User: The target is Fumarase D from Salmonella.

Target sequence: MINKKKVGTKVAYGLLAIQELCQCQSLTEKAFVLEVALHGISEALAGGVGFEETEQLLTNVQRHLKNNRAQIENAVIEMMKPAQSRH

Starting binder: SERERLIREANRIMRRLKRLLGQAIALPDDSDDEEEKERLRREAQQIKRDMQRVAAEAAALSGPGDREFKLNILADVPIVQWSLRQLSEQLE

Modelled complex:
């Protein structure tokens, strides 16, 4: 039985490991590797849980991105601002 | 060069992040070792501060060739943020 609390941490570790293994150095290279990973994950899901279930999962991802666009973009901007007083 | 220094620092930060995530994975499931969890939280905050500093220094560069470089640093920021959020949720 998987520990659902650790799944996110393990996936984050895996994404960093993939970027390192591929020796990505630019935004273009990092994006390409993530695109290939997205294709691979989608095909594995379609073969495993079925095409229609996979389409629903991808639709949910698209909806999440649409509904959270401002939050995602603002979080990146906030990381680029200098740290203040607390550090 | 300043670009090369910032690239090396960003790479060092990403390796530290991967190592930190590995340490969190190694914790026993349902661990109550609050001292180790707090150490992981402190290191996570240091990684966040170091990435903020590198991103801010990159953002301060204004030469014509620096736009592509700034975007390359930006590619690391969302991964760092997502990763640290996953760690925080695990340690709750």
């Amino acid at each position: 039985m998987i520990n659902k609390k650790k799944v996110g941490t393990k996936v984050a570790y895996g994404l960093l490991a993939i970027q390192e293994l591929c020796q990505c150095q630019s935004l273009t290279e990092k994006a390409f590797v993530l695109e290939v990973a997205l294709h691979g994950i989608s095909e594995a899901l379609a073969g495993g849980v079925g095409f229609e279930e996979t389409e629903q999962l991808l639709t949910n991802v698209q909806r999440h991105l649409k509904n959270n666009r401002a939050q995602i973009e603002n979080a990146v901007i906030e990381m680029m601002k200098p740290a203040q007083s607390r550090h | 060069s300043e670009r090369e220094r910032l690239i090396r620092e960003a790479n060092r930060i990403m390796r530290r992040l991967k190592r930190l995530l590995g340490q969190a994975i190694a914790l026993p499931d349902d661990s109550d070792d609050e001292e180790e969890k707090e150490r992981l939280r402190r290191e996570a905050q240091q990684i966040k501060r170091d990435m903020q500093r590198v991103a801010a220094e990159a953002a301060a560069l204004s030469g014509p060739g620096d736009r592509e470089f700034k975007l390359n640093i930006l590619a690391d920021v969302p991964i760092v943020q997502w990763s640290l959020r996953q760690l925080s949720e695990q340690l709750e």

Reply: All structures and binding changes here are computed predictions, not measurements.

User: Does the binder mutant with Leu17Lys, Leu74Val and Asp76Ser improve on the start?

Reply: No, a predicted regression, so the start remains the current lead. In helix 3, Ser76 gives up the salt bridge to target Lys30, while Val74 still packs on target Met80. In helix 1, Lys17 only grazes target Leu16. The lost charge pair and looser packing may both matter.

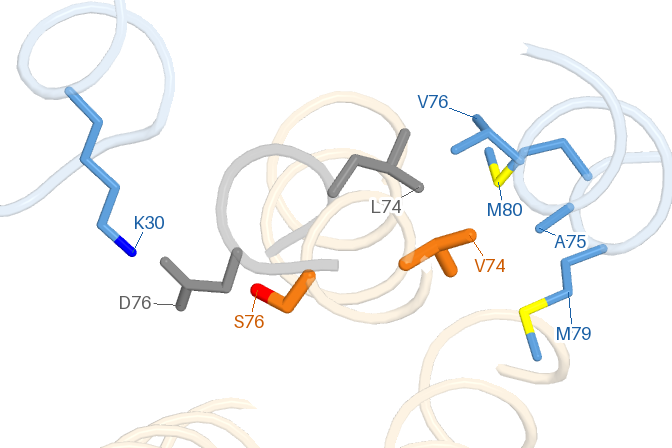
Leu74Val and Asp76Ser by target Lys30 and Met80, with old side chains gray, new ones orange and target residues blue. Throughout, dashed lines are the polar contacts of just the one model drawn; some don't hold up in repeat predictions, and the text doesn't count them.

User: What happens to binding with Pro78Phe and Gln81Lys?

Reply: Predicted binding increases, and this mutant becomes the current lead. In helix 3, Phe78 trades proline's contact with target Val76 for Ile72 and Ala75, a nonpolar patch suited to a ring. Lys81 loses glutamine's backbone hydrogen bond and packing, while binder Ala59, Arg67 and Lys70 settle against the target's Met79 and Met80 pair. Either replacement could be responsible.

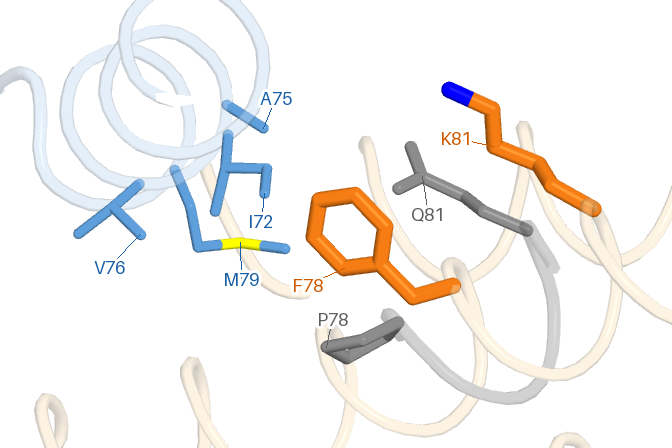
Pro78Phe and Gln81Lys by target Ile72, Ala75, Val76 and Met79.

User: Does the Leu21Tyr, Pro28Asp and Ala58Ser mutant bind more or less avidly than the current lead?

Reply: Far less avidly, by prediction, with no reliable bound arrangement. Leu21 in helix 1 normally nestles against target Thr9, Ala12 and Tyr13, where tyrosine may be too bulky. The other positions only brush the target, but cannot be ruled out.

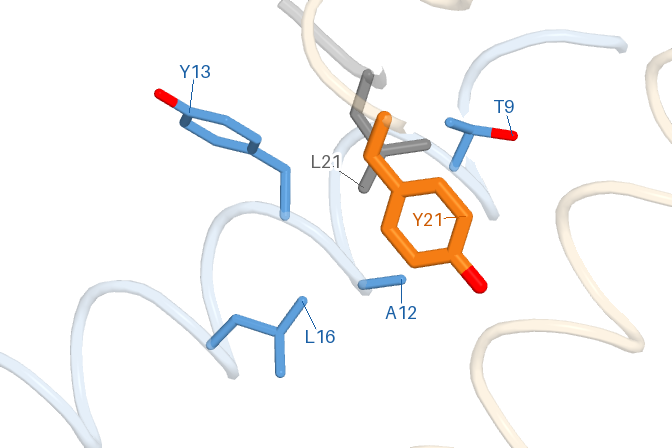
Leu21Tyr by target Thr9, Ala12 and Tyr13.

User: Are Leu17Val and Leu71Gly together beneficial, detrimental or neutral?

Reply: Neutral in the prediction, so neither is kept. Val17 still meets target Leu16. Gly71 in helix 3 loses most of leucine's packing on target Leu27, Val76 and Met80, perhaps offset by new contacts elsewhere with target Leu16 and Leu27.

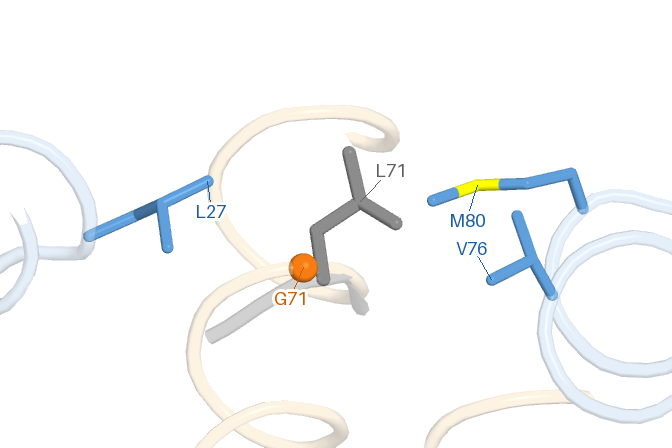
Leu71Gly by target Leu27, Val76 and Met80.

User: Are Arg67Ala and Lys81Met an improvement?

Reply: No, a large predicted regression. Met81 gains target Met79, but Ala67 in helix 3 loses target Met80, and binder Ala59 and Lys70 also leave these methionines. Arginine's long chain may help hold that arrangement.

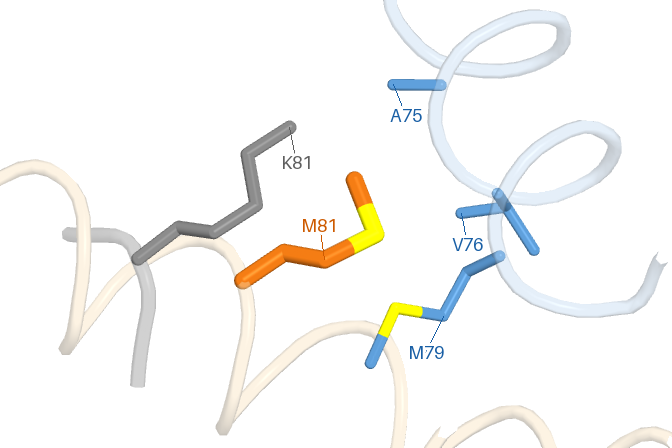
Lys81Met by target Ala75, Val76 and Met79.

User: What do Lys18Glu, Asp29Tyr and Arg67Ile do to binding?

Reply: Predicted binding decreases sharply. Glu18 in helix 1 turns a salt bridge with target Glu20 into a meeting of like charges, and Tyr29 in the loop loses the salt bridge to target Lys6. Ile67 still touches target Met80, so the broken charge pairs look the likelier cause.

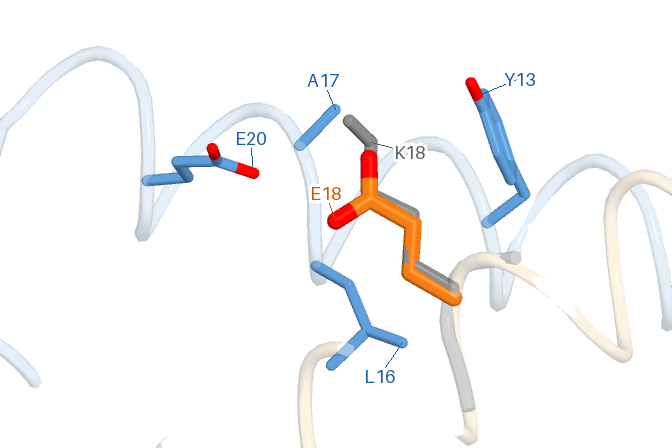
Lys18Glu by target Tyr13, Leu16 and Glu20.

User: Is binding more or less avid with Lys18Tyr, Asn72Leu and Leu74Arg?

Reply: Much less avid, as modelled. Tyr18 keeps its packing and hydrogen-bonds to target Tyr13, but cannot pair charges with target Glu20. In helix 3, Leu72 forfeits hydrogen bonds to target Lys30 and the Gln25 backbone, and Arg74 brings charge against nonpolar target Val76 and Met80. Each could contribute.

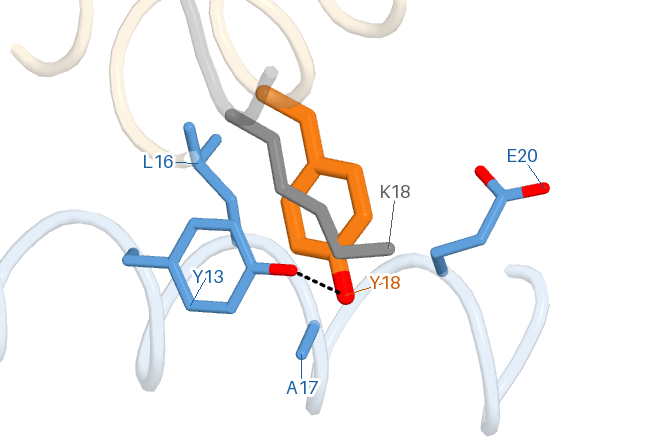
Lys18Tyr by target Tyr13, Ala17 and Glu20.

User: Which label fits Asp29His with Lys70Val?

Reply: Detrimental, according to the prediction. His29 keeps the hydrogen bond to target Asn3 but loses the salt bridge to target Lys6. Val70 in helix 3 still touches both target methionines, which points tentatively to the missing negative charge.

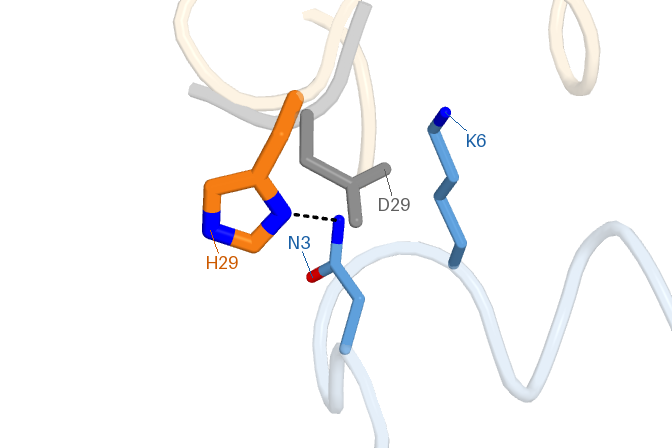
Asp29His by target Asn3 and Lys6.

User: Do Leu21Pro and Leu27Phe improve binding?

Reply: No, a regression is predicted. Pro21 retains target Tyr13 but loses Thr9 and Ala12, and proline may also strain helix 1. Binder Phe27, in the loop, keeps its backbone hydrogen bond to target Lys6, so position 21 is the stronger suspect.

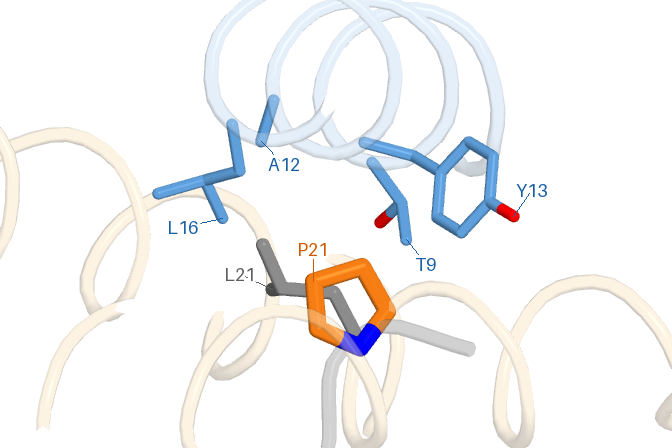
Leu21Pro by target Thr9, Ala12 and Tyr13.

User: What follows from Leu40Met, Arg67Ile and Phe78Asn?

Reply: Computed binding decreases. Small, polar Asn78 hardly reaches target Ile72 and Ala75, and Ile67 here loses target Met80, so reduced packing is a plausible cause. Position 40 in helix 2 makes no lasting contact either way.

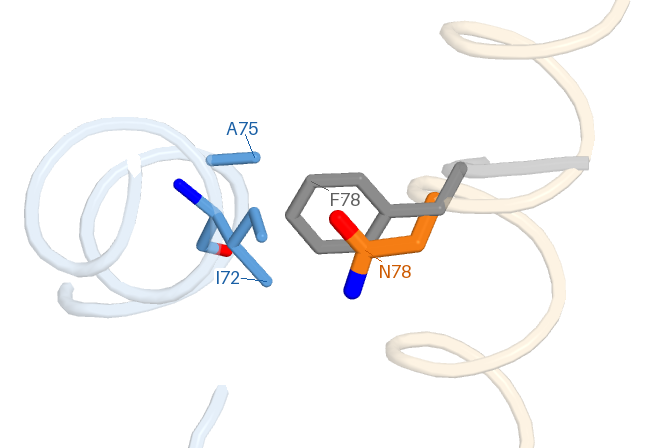
Phe78Asn by target Ile72 and Ala75.

User: Do Leu17Phe, Glu68Asp and Ile79Leu make binding more or less avid?

Reply: It is predicted to be about equally avid, so the current lead stays. Phe17 meets target Leu16 as leucine does, and Asp68 remains at the fringe. Leu79 in helix 3 packs more closely, against target Leu15 and Leu16, without evident net gain.

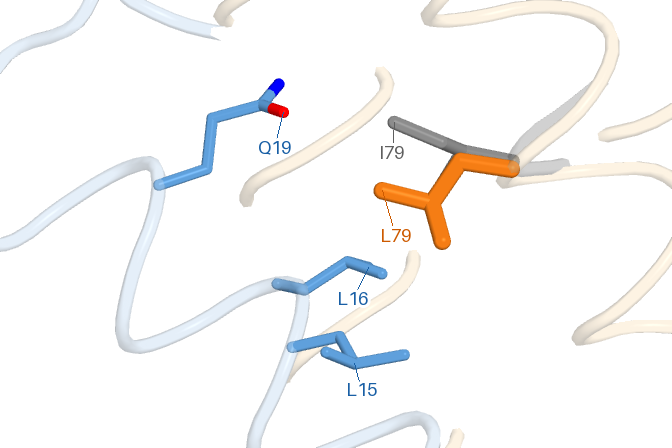
Ile79Leu by target Leu15, Leu16 and Gln19.

User: How would you label Met14Trp, Leu27Asp and Glu68Leu?

Reply: Strongly detrimental in the prediction. Trp14 in helix 1 adds packing on target Leu16 and Gln19, Asp27 keeps its backbone bond, and Leu68 loses only glancing contacts. These local changes explain little, though binder Lys70 and Leu71 both slip off target Met80.

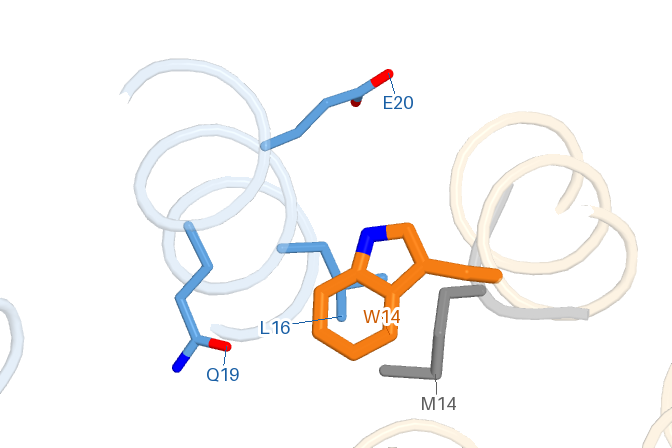
Met14Trp by target Leu16, Gln19 and Glu20.

User: Is the Lys70Ile and Phe78Trp mutant an improvement?

Reply: No, a computed regression. Ile70 keeps target Met80 but loses Met79, and Trp78 moves from target Ile72 and Ala75 to Val76. The larger ring may fit that patch poorly, and contacts around the methionines reshuffle too.

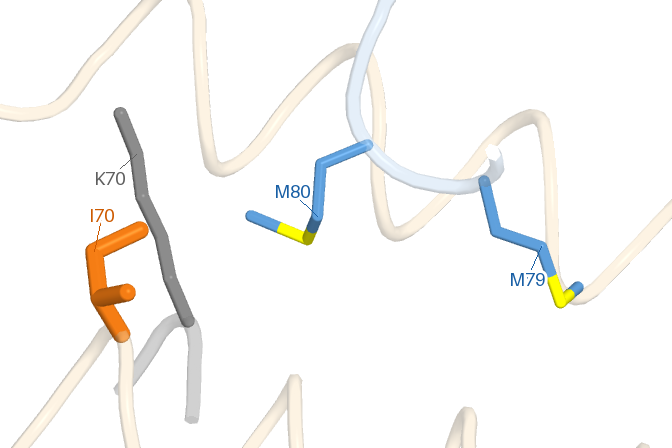
Lys70Ile by target Met79 and Met80.

User: What happens with Arg67Glu, Lys81Gln and Glu92Asp?

Reply: Binding is expected to decrease. Glu67 loses target Met80, and terminal Asp92 still only skims target Lys5. Restored Gln81 reaches target Met79 while binder Lys70 leaves it, echoing the Met81 mutant. Both mutants also replace Arg67, so the effects cannot be separated.

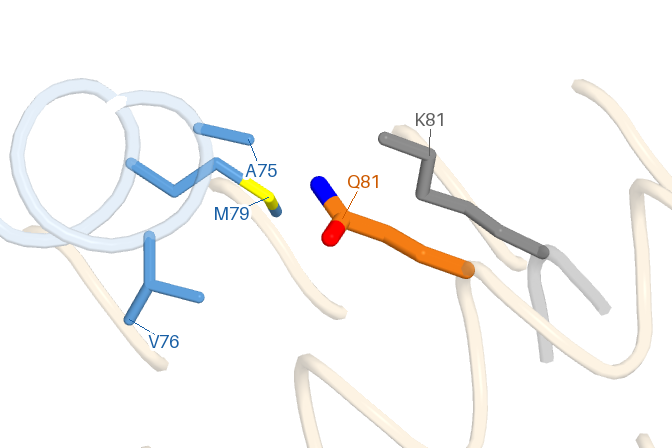
Lys81Gln by target Ala75, Val76 and Met79.

User: Does the Ile25Gln, Glu68Val and Gln90Trp mutant bind more or less avidly?

Reply: Far less avidly, as predicted. Gln25 in helix 1 loses isoleucine's packing on target Thr9, and Trp90 in helix 3 loses glutamine's hydrogen bond to the same residue. Val68 drops only faint contacts, so the disruption around target Thr9 probably matters more.

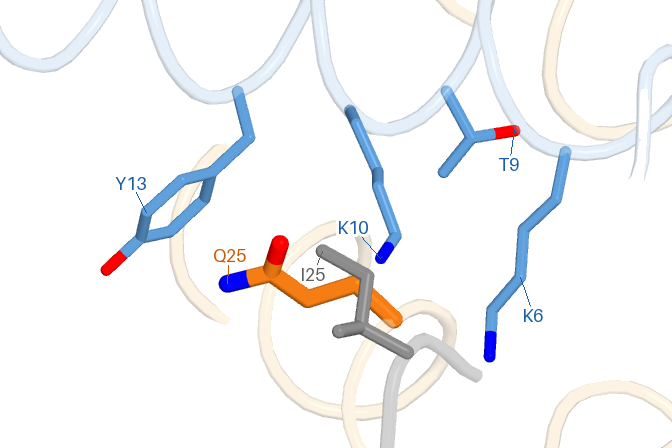
Ile25Gln by target Lys6, Thr9, Lys10 and Tyr13.

User: Beneficial, detrimental or neutral: Lys70Ala, Asn72Leu and Gln86His?

Reply: Detrimental, as computed. Short Ala70 no longer reaches target Met79, and Leu72 again lacks asparagine's hydrogen bonds, either of which could hurt. His86 in helix 3 rests on target Gly8 as glutamine does.

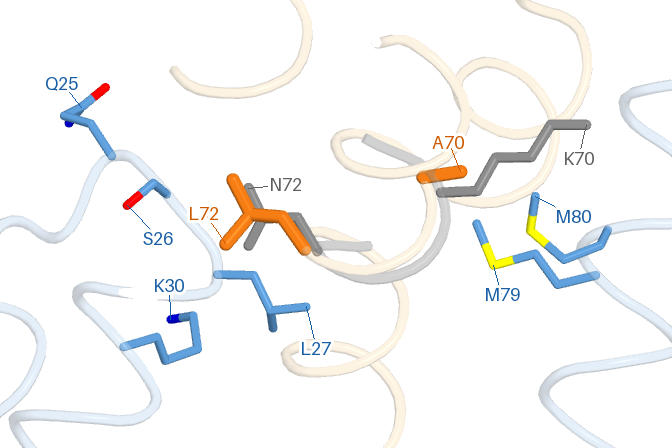
Asn72Leu and Lys70Ala by target Gln25, Lys30, Met79 and Met80.

User: Do Leu27Gln, Ala59Tyr and Lys70Trp improve binding?

Reply: No, the predicted regression is large. Tyr59 in helix 2 and Trp70 both touch target Met80 and lose Met79, while binder Arg67 and Leu71 come off Met80, suggesting that the rings crowd this region. Gln27 keeps its backbone bond.

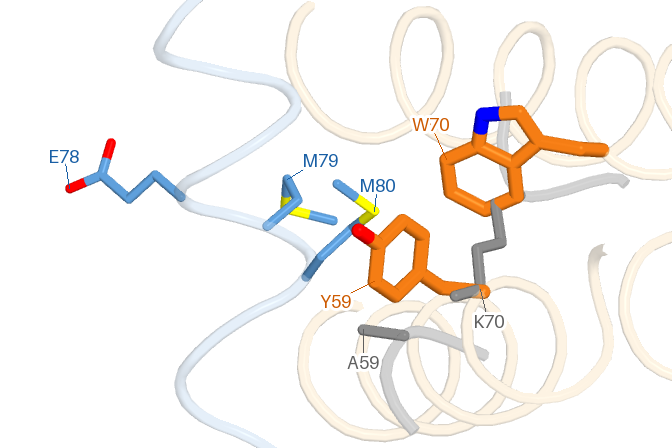
Lys70Trp and Ala59Tyr by target Glu78, Met79 and Met80.

User: What happens to binding with Met14Lys, Ala59Ser and Ala75Leu?

Reply: Predicted binding increases, making this the current lead. Ser59 stays on target Met79 and adds hydrogen bonds to the backbone of target Met79 and Lys81. Leu75 in helix 3 reaches target Leu27, Lys30 and Leu34, where alanine only brushes Leu27. Lys14 packs on target Leu16 and hydrogen-bonds to Gln19, despite the like charge of target Lys30 nearby. All three plausibly help, but none is tested alone.

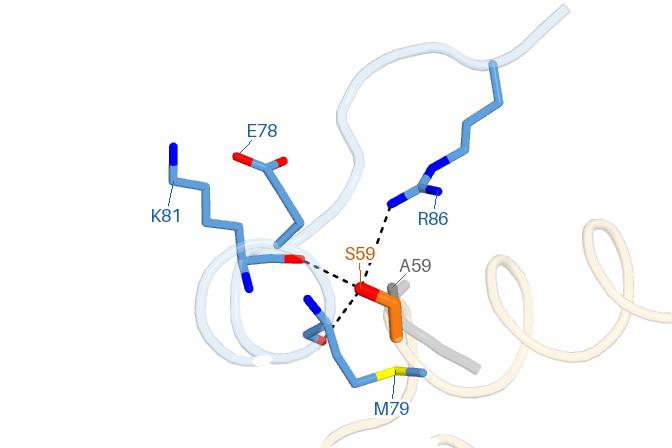
Ala59Ser by target Met79, Lys81 and Arg86.

User: Which design is best overall, and what does this target want?

Reply: The last mutant, carrying Met14Lys, Ala59Ser, Ala75Leu, Pro78Phe and Gln81Lys, is predicted to bind far better than the start.

Final binder: SERERLIREANRIKRRLKRLLGQAIALPDDSDDEEEKERLRREAQQIKRDMQRVAAEASALSGPGDREFKLNILLDVFIVKWSLRQLSEQLE

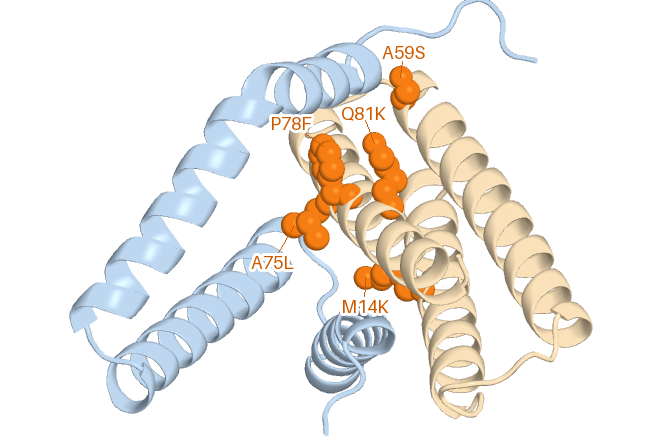
The whole final complex, with the target pale blue, the binder pale orange and side chains that differ from the start as orange spheres.

Because every mutant combines replacements, preferences at single positions are inferences. The predictions favor nonpolar side chains of fitting size: binder Leu21 and Ile25 against target Thr9 and Tyr13, Leu75 against target Leu27 and Leu34, and Phe78 against target Ile72 and Ala75. Around target Met79 and Met80, they favor a small residue at binder position 59, with serine able to bond to the backbone, and the long, flexible Arg67 and Lys70.

They also favor keeping the polar partners: binder Lys18 with target Glu20, Asp29 with target Lys6, Asn72 and Asp76 with target Lys30, and Gln90 with target Thr9. Binder position 17 appears to tolerate different nonpolar sizes. The predictions argue against breaking those salt bridges and hydrogen bonds, putting tyrosine or proline at binder position 21, or crowding positions 59 and 70 with large rings.